The target was a Dps DNA-binding ferritin-like protein from an uncultured Caudovirales phage.

Target sequence: MDKDVADFVLVLLHSGTNAHLMHLAAEGPGSYAKHQALGEYYKEIIETTDQFAEAYQGKYGRIKGYGEDYHVATDAMQYMTAMKDFVGEARELLPQDSELQNIVDEIADLINTTLYKLTLS

Starting minibinder sequence: SPNLTPAERQLARLVRNASLLLRADEGDLLRRAAAVAKDPDAMMRFADDQSKTSGAIGFLLRKFVHKQ

This is the structural model for those sequences.
Amino acid sequence: MDKDVADFVLVLLHSGTNAHLMHLAAEGPGSYAKHQALGEYYKEIIETTDQFAEAYQGKYGRIKGYGEDYHVATDAMQYMTAMKDFVGEARELLPQDSELQNIVDEIADLINTTLYKLTLS
Amino acid sequence: SPNLTPAERQLARLVRNASLLLRADEGDLLRRAAAVAKDPDAMMRFADDQSKTSGAIGFLLRKFVHKQ
């Protein structure tokens, strides 16, 4: 359980950094929409991830076992689609407390909204 | 893959997802995971080892074990 939660939180935090970098790198046709969508995502995912982690720690204690690695992403649509699939799979192994799963819903909604905005030009 | 079992399709899907979150060799990861997939204890140890370097790989492999 602790390993699952640590992995979940870390993947979400990494996605904030990756979205931030892709936001700064946006260019070409559709780049304004890409820049804006990823700009909103990286700010909101940091806050929502912190909300989840703090709510978890308040109920279960400090998260332990964060991994030591990070990987840069460069394709926004591909990466954010992978994040959608990851959250959908991962949530089944997280605590099923309704208040925690409600925050996961907010994260899933944010990812879906970001994916939609990335289709705009 | 109409020729894959449901479990093999699930493992391939989860490995694909993990490889997209990381710069991992999908084929190598699938081969290594498939080699231990029928031994839950070995797969959990493999997943735990992957978690030390990649949260996405570790988490999805543990989900595979849980669903078997």

All structures and outcomes described here were computed, and they reflect the predicted quality of the interface without support from any experiment.

The first round tested N17W in helix 1 of the binder, where Asn17 donated a hydrogen bond to the backbone of the target's Ala82. The variant ranked lower, and the starting design remained the parent. No reliable bound arrangement was obtained, so the cause was uncertain, although the bulky indole may not have fitted so close to the target helix.

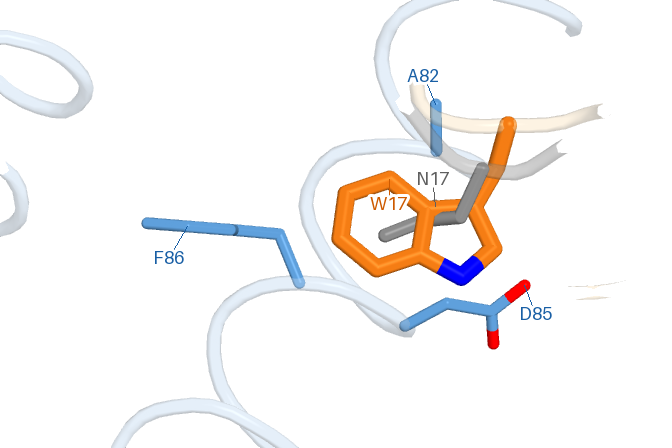
N17W beside target Ala82, Asp85 and Phe86, with the old side chain in gray, the new one in orange and the target's residues in blue. Each close-up shows one of several predicted models, with close polar atoms joined by dashes; the text goes by what most predictions agree on, which may be fewer bonds.

Round two introduced F59L in helix 4, where Phe59 lay against the target's Asp4, Asp7, Phe86, Ala90, Leu93 and Leu94. The modelled interface improved, and the variant became the parent. Leucine gave up Leu94 but reached Phe8, while the binder's Lys63 came to rest against the target's Glu92. A smaller, branched hydrophobic side chain probably fitted this pocket more comfortably than a rigid ring.

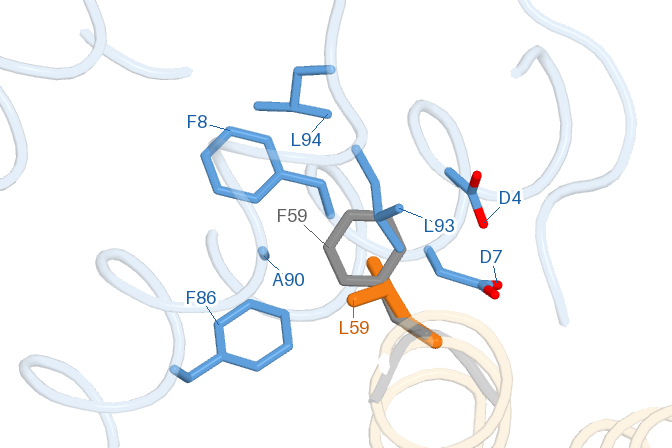
F59L among target Asp4, Asp7, Phe8, Phe86, Ala90, Leu93 and Leu94.

The next change, L22S, replaced a helix 1 leucine that leaned on His71 in a target loop. The predicted effect was large and positive, and the change was kept. Serine only grazed His71, but the binder's Leu20 gained contact with the target's Ala82, and its Lys52 formed a main-chain hydrogen bond with Glu68. Removing bulk near His71 may have allowed the binder to settle more closely elsewhere.

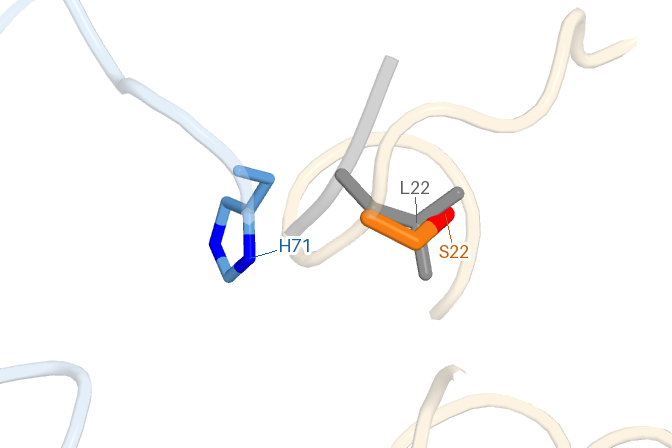
L22S next to target His71.

Round four combined R23G and K67I. Arg23, in a binder loop, rested on the target's Tyr70 and His71, and Lys67 in helix 4 formed a salt bridge with Glu92. The pair was expected to enhance affinity, and both changes passed into the parent. Gly23 scarcely reached His71, and Ile67 made no lasting contact. The binder's Thr53 now met the target's Asp69 and bonded to its backbone, while Lys63 shifted its packing from Glu92 to Glu89. Less crowding near His71 may again have helped, but neither change was tested alone.

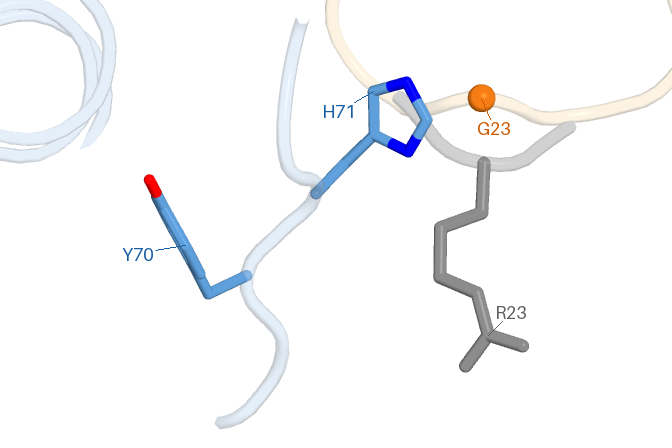
R23G beside target Tyr70 and His71.

In round five, R13H altered a helix 1 arginine paired with the target's Glu89, and L59K altered the leucine in the pocket around Phe8, Phe86 and Leu93. The variant ranked far lower and was set aside. His13 touched Asp85 in place of the old salt bridge, and Lys59 paired with Asp4 but lost Phe8 and Leu93. The binder's Asn17 also lost its hydrogen bonds to the target backbone. A charge in the largely nonpolar pocket was a plausible cause, though this round could not separate the changes.

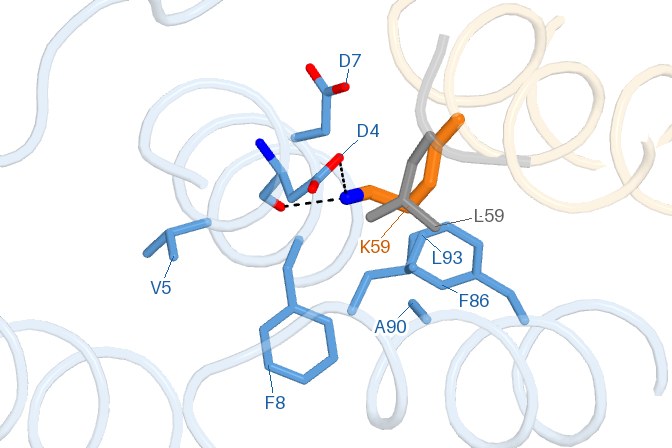
L59K among target Asp4, Asp7, Phe8, Phe86, Ala90 and Leu93.

Round six examined N17I. In the parent, Asn17 bonded to the backbone of the target's Ala82 and Phe86 and lay against Asp85 and Phe86. The ranking was essentially unchanged, and the parent was retained. Isoleucine preserved the packing without the hydrogen bonds, which suggested that a side chain of moderate size could do without them.

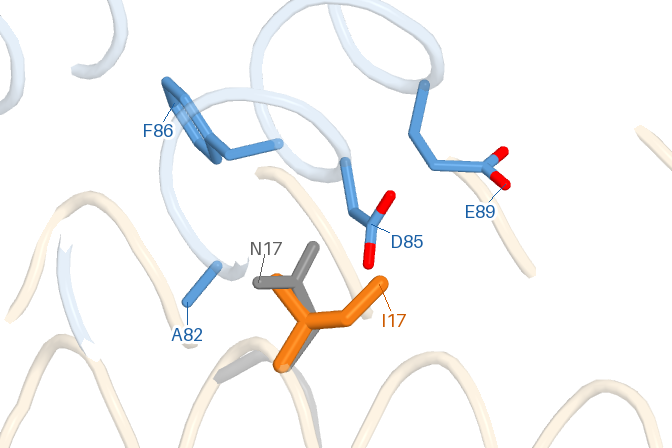
N17I near target Ala82, Asp85, Phe86 and Glu89.

L20N followed, at a helix 1 leucine touching the target's Gln78 and Ala82. Its predicted effect was neutral, and it was not adopted. Asn20 only brushed Gln78, Tyr79 and Ala82, and the binder's Thr53 lost its hold on Asp69. The nonpolar contact at position 20 therefore appeared to contribute little.

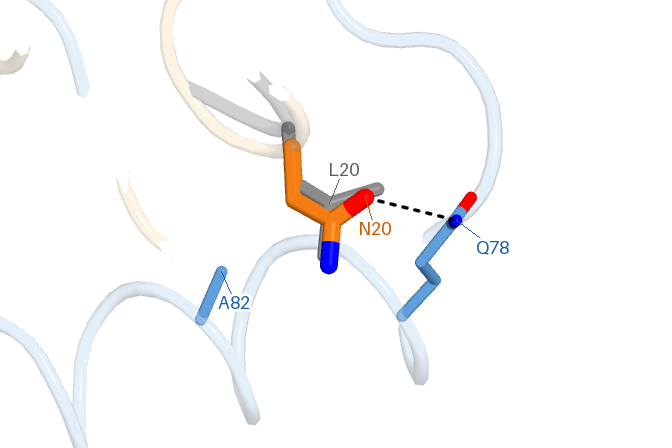
L20N beside target Gln78 and Ala82.

Round eight paired N17R, at the asparagine bonded to the target backbone, with K63R in helix 4. Lys63 formed salt bridges with the target's Glu89 and Glu92, bonded to the Glu89 backbone and touched Leu93. The variant was inferior by the score and was dropped. Arg17 exchanged the backbone hydrogen bonds and the Phe86 contact for a salt bridge with Asp85. Arg63 stayed paired with Glu89 but lacked the backbone bond and the Glu92 bridge. Either set of losses could have been responsible.

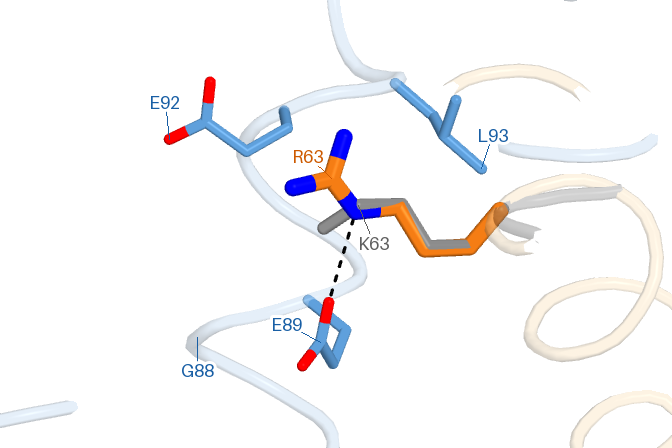
K63R alongside target Gly88, Glu89, Glu92 and Leu93.

In round nine, N17R was combined with L59M, altering both the asparagine beside the target's Ala82 and Phe86 and the leucine in the Phe8 pocket. The modelled interface deteriorated sharply, so the parent stood. Arg17 formed salt bridges with Asp85 and Glu89, and Met59 kept the leucine's partners and added Leu94, while the binder's Lys63 lost contact with Leu93. These contacts did not readily explain so large a decline, and neither change could be singled out.

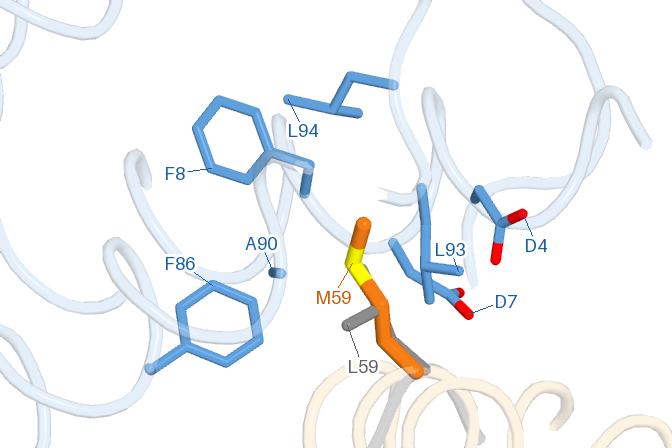
L59M among target Phe8, Phe86, Ala90, Leu93 and Leu94.

Round ten made the change L21E in helix 1, where Leu21 sat among the target's Tyr79, Ala82, Met83 and Phe86. It was expected to reduce affinity greatly and was discarded. The variant could not be placed on the target with confidence. Most likely, a carboxylate could not shed its water to enter a hydrophobic patch that offered no compensating charge.

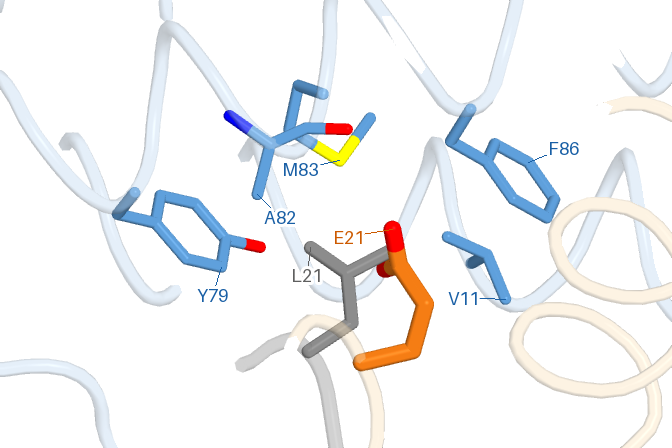
L21E laid onto the parent's pose, with target Val11, Tyr79, Ala82, Met83 and Phe86.

T53L was tested next, at the helix 3 threonine that touched the target's Asp69 and shared a main-chain hydrogen bond with it. The variant ranked about level with the parent and did not replace it. Leu53 kept both interactions and added a main-chain bond to Glu68. Because these bonds ran through the backbone, the side chain probably mattered little.

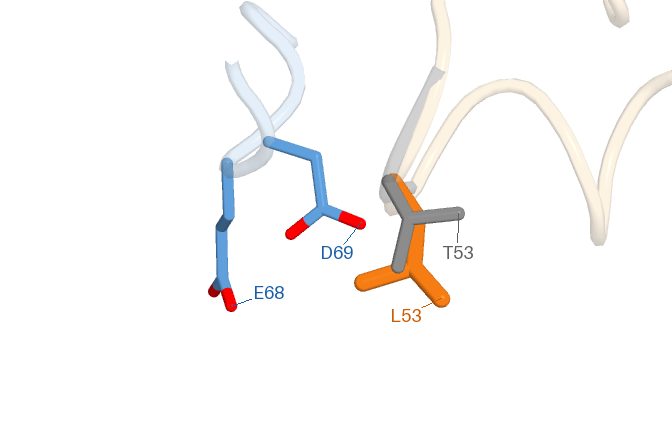
T53L beside target Glu68 and Asp69.

Round twelve brought together L21W and L59H, at the binder leucines occupying the target's Tyr79 and Met83 patch and its Phe8 pocket, respectively. The predicted effect was strongly negative, and neither change was kept. No dependable model of the complex emerged. Tryptophan may have been too large for its site, or histidine too polar for the pocket, but their contributions could not be separated.

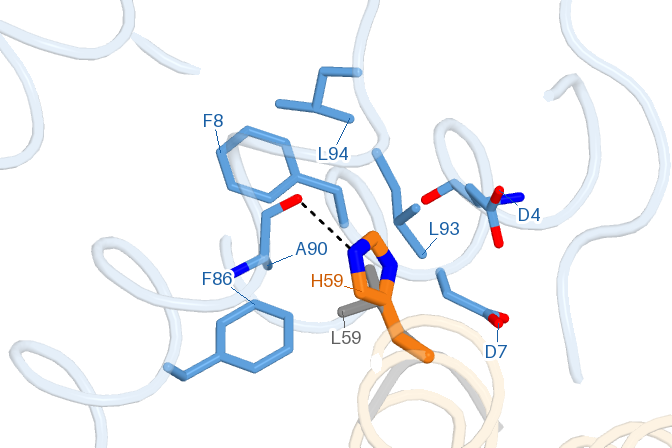
L59H among target Asp4, Asp7, Phe8, Phe86, Ala90 and Leu93.

T53D returned to the binder threonine lying against the target's Asp69. The modelled interface neither improved nor deteriorated appreciably, and threonine was retained. Asp53 maintained the contact and the main-chain bond despite bringing a like charge close to Asp69, which again suggested an interaction largely indifferent to the side chain.

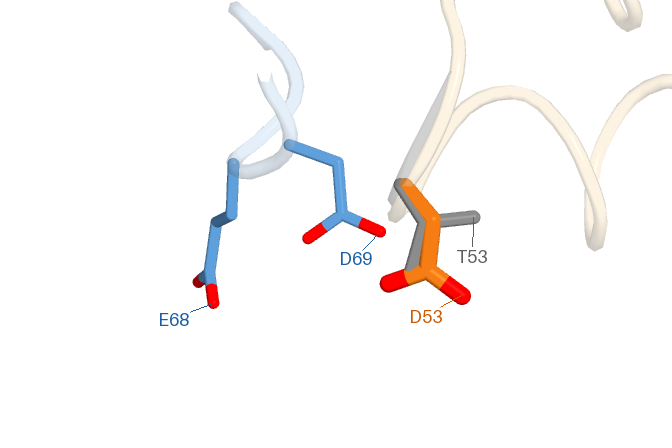
T53D next to target Glu68 and Asp69.

Round fourteen tested L59K alone, at the leucine contacting the target's Asp4, Asp7, Phe8, Phe86, Ala90 and Leu93. The variant was far inferior by the score and was rejected. Lysine again paired with Asp4 while losing Phe8 and Leu93. Elsewhere, the binder's Ser22 gained a hydrogen bond to His71, but its Asp48 and Thr53 lost contact with Lys3 and Asp69, respectively. L59K was thus sufficient for a decline like that of round five, probably because a salt bridge at the rim could not replace nonpolar packing within the pocket.

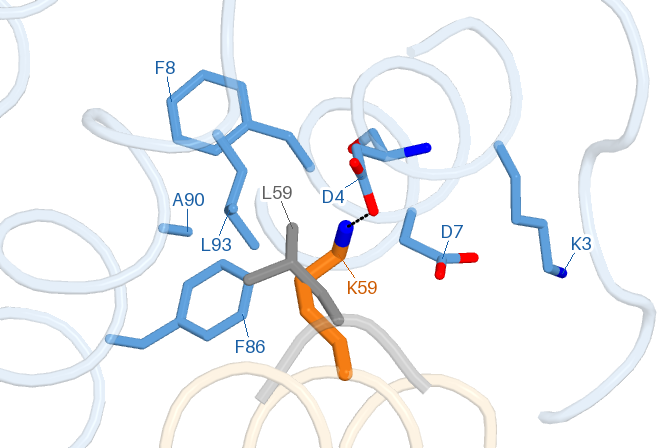
L59K with target Lys3, Asp4, Asp7, Phe8, Phe86, Ala90 and Leu93.

In round fifteen, S51K replaced a helix 3 serine that was hydrogen-bonded to the target's Asp7. Predicted affinity stayed about the same, as did the parent. Lys51 formed a salt bridge with Asp7 and reached the Gly65 backbone. However, the binder lost its main-chain bonds to Glu68 and Asp69, and its Asp48 left the target's Lys3, so gains and losses may have cancelled.

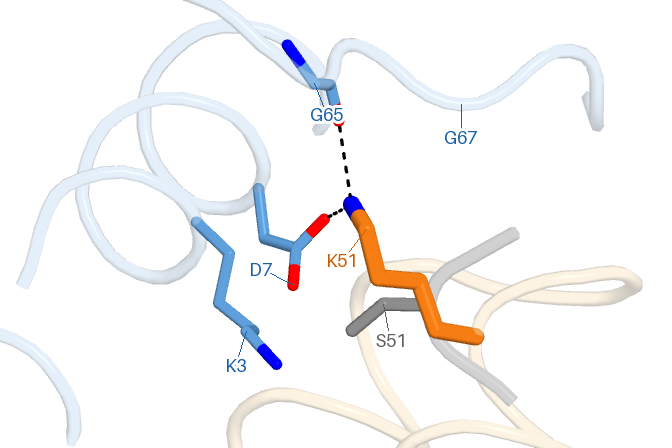
S51K near target Lys3, Asp7, Gly65 and Gly67.

R13Q then removed the charge of the helix 1 arginine paired with the target's Glu89. The variant was comparable by the score and was not carried forward. Gln13 found no consistent partner, and the binder's Asn17 lost its hydrogen bonds to the target backbone. The salt bridge seemed dispensable, perhaps because the binder's Lys63 also engaged Glu89.

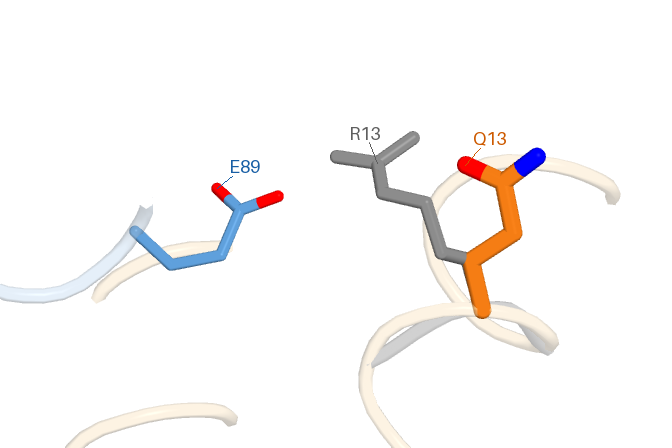
R13Q beside target Glu89.

Round seventeen combined N17I and K63R, at the asparagine bonded to the target's Ala82 and Phe86 and the lysine bridging its Glu89 and Glu92. The predicted effect was negligible, and the parent was kept. Ile17 lay against Ala82, Asp85 and Phe86, while Arg63 made the same contacts as in round eight. Since K63R was tolerated here, Arg17 became the likelier cause of that earlier decline, possibly because it was too long for the site.

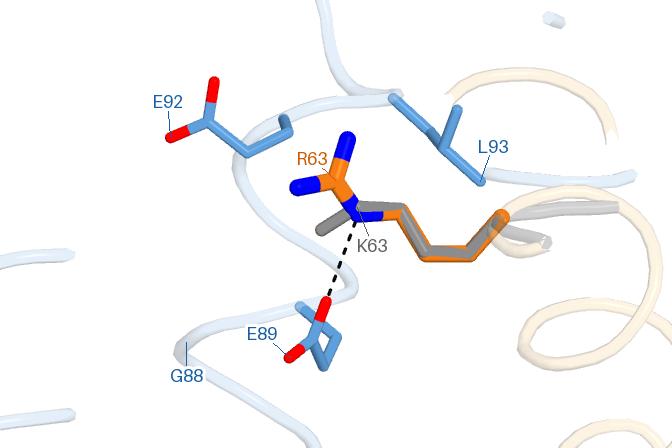
K63R near target Gly88, Glu89, Glu92 and Leu93.

Round eighteen introduced A34R in helix 2, where Ala34 had no persistent contact with the target. The ranking hardly moved, and the change was not adopted. Arginine likewise found no partner, as would be expected for a position outside the interface.

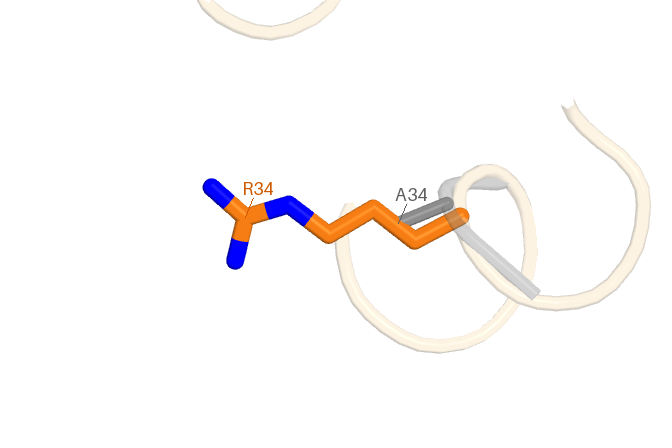
A34R, with no target residue close enough to be drawn.

The best design overall was the parent established in round four, carrying F59L, L22S, R23G and K67I. It ranked far higher than the starting design, and its interface was predicted with confidence.

Final sequence: SPNLTPAERQLARLVRNASLLSGADEGDLLRRAAAVAKDPDAMMRFADDQSKTSGAIGLLLRKFVHIQ

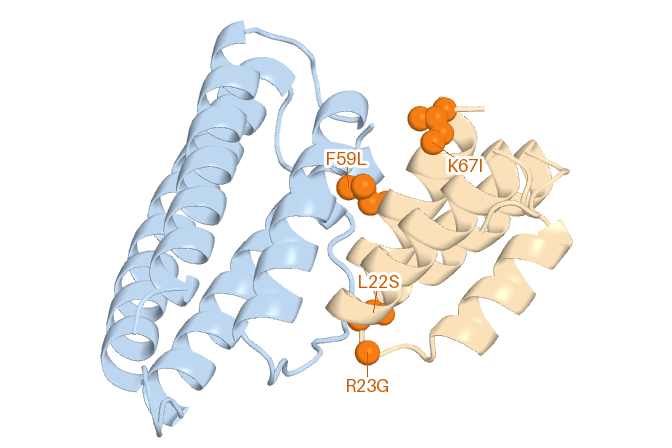
The whole final complex, with the target in pale blue, the binder in pale orange and the side chains that differ from the start as orange spheres.

Taken together, the predictions favored a binder anchored by medium-sized hydrophobic side chains: Leu21 against the target's Tyr79, Ala82, Met83 and Phe86, and Leu59 in the pocket lined by Phe8, Phe86, Ala90 and Leu93. The binder's Leu14, Leu60 and His66 added packing, and its Arg62 paired with the target's Asp4 and Asp7, although these positions were never varied. A basic residue at binder position 63 complemented the target's Glu89, and position 17 accepted a moderately sized asparagine or isoleucine. Near the target's His71, the predictions preferred a small residue at binder position 22, and possibly at 23. Positions 13, 20, 34, 51 and 53 each tolerated the single changes tried.

The predictions argued most clearly against a charge at either anchor, as with glutamate at 21 or lysine at 59, and also against tryptophan and probably arginine at 17. Although the target surface was rich in acidic residues, no variant that added a salt bridge ranked higher. What the predictions favored was well-fitted nonpolar packing on either side of the target's Phe86, with little bulk against its His71 loop.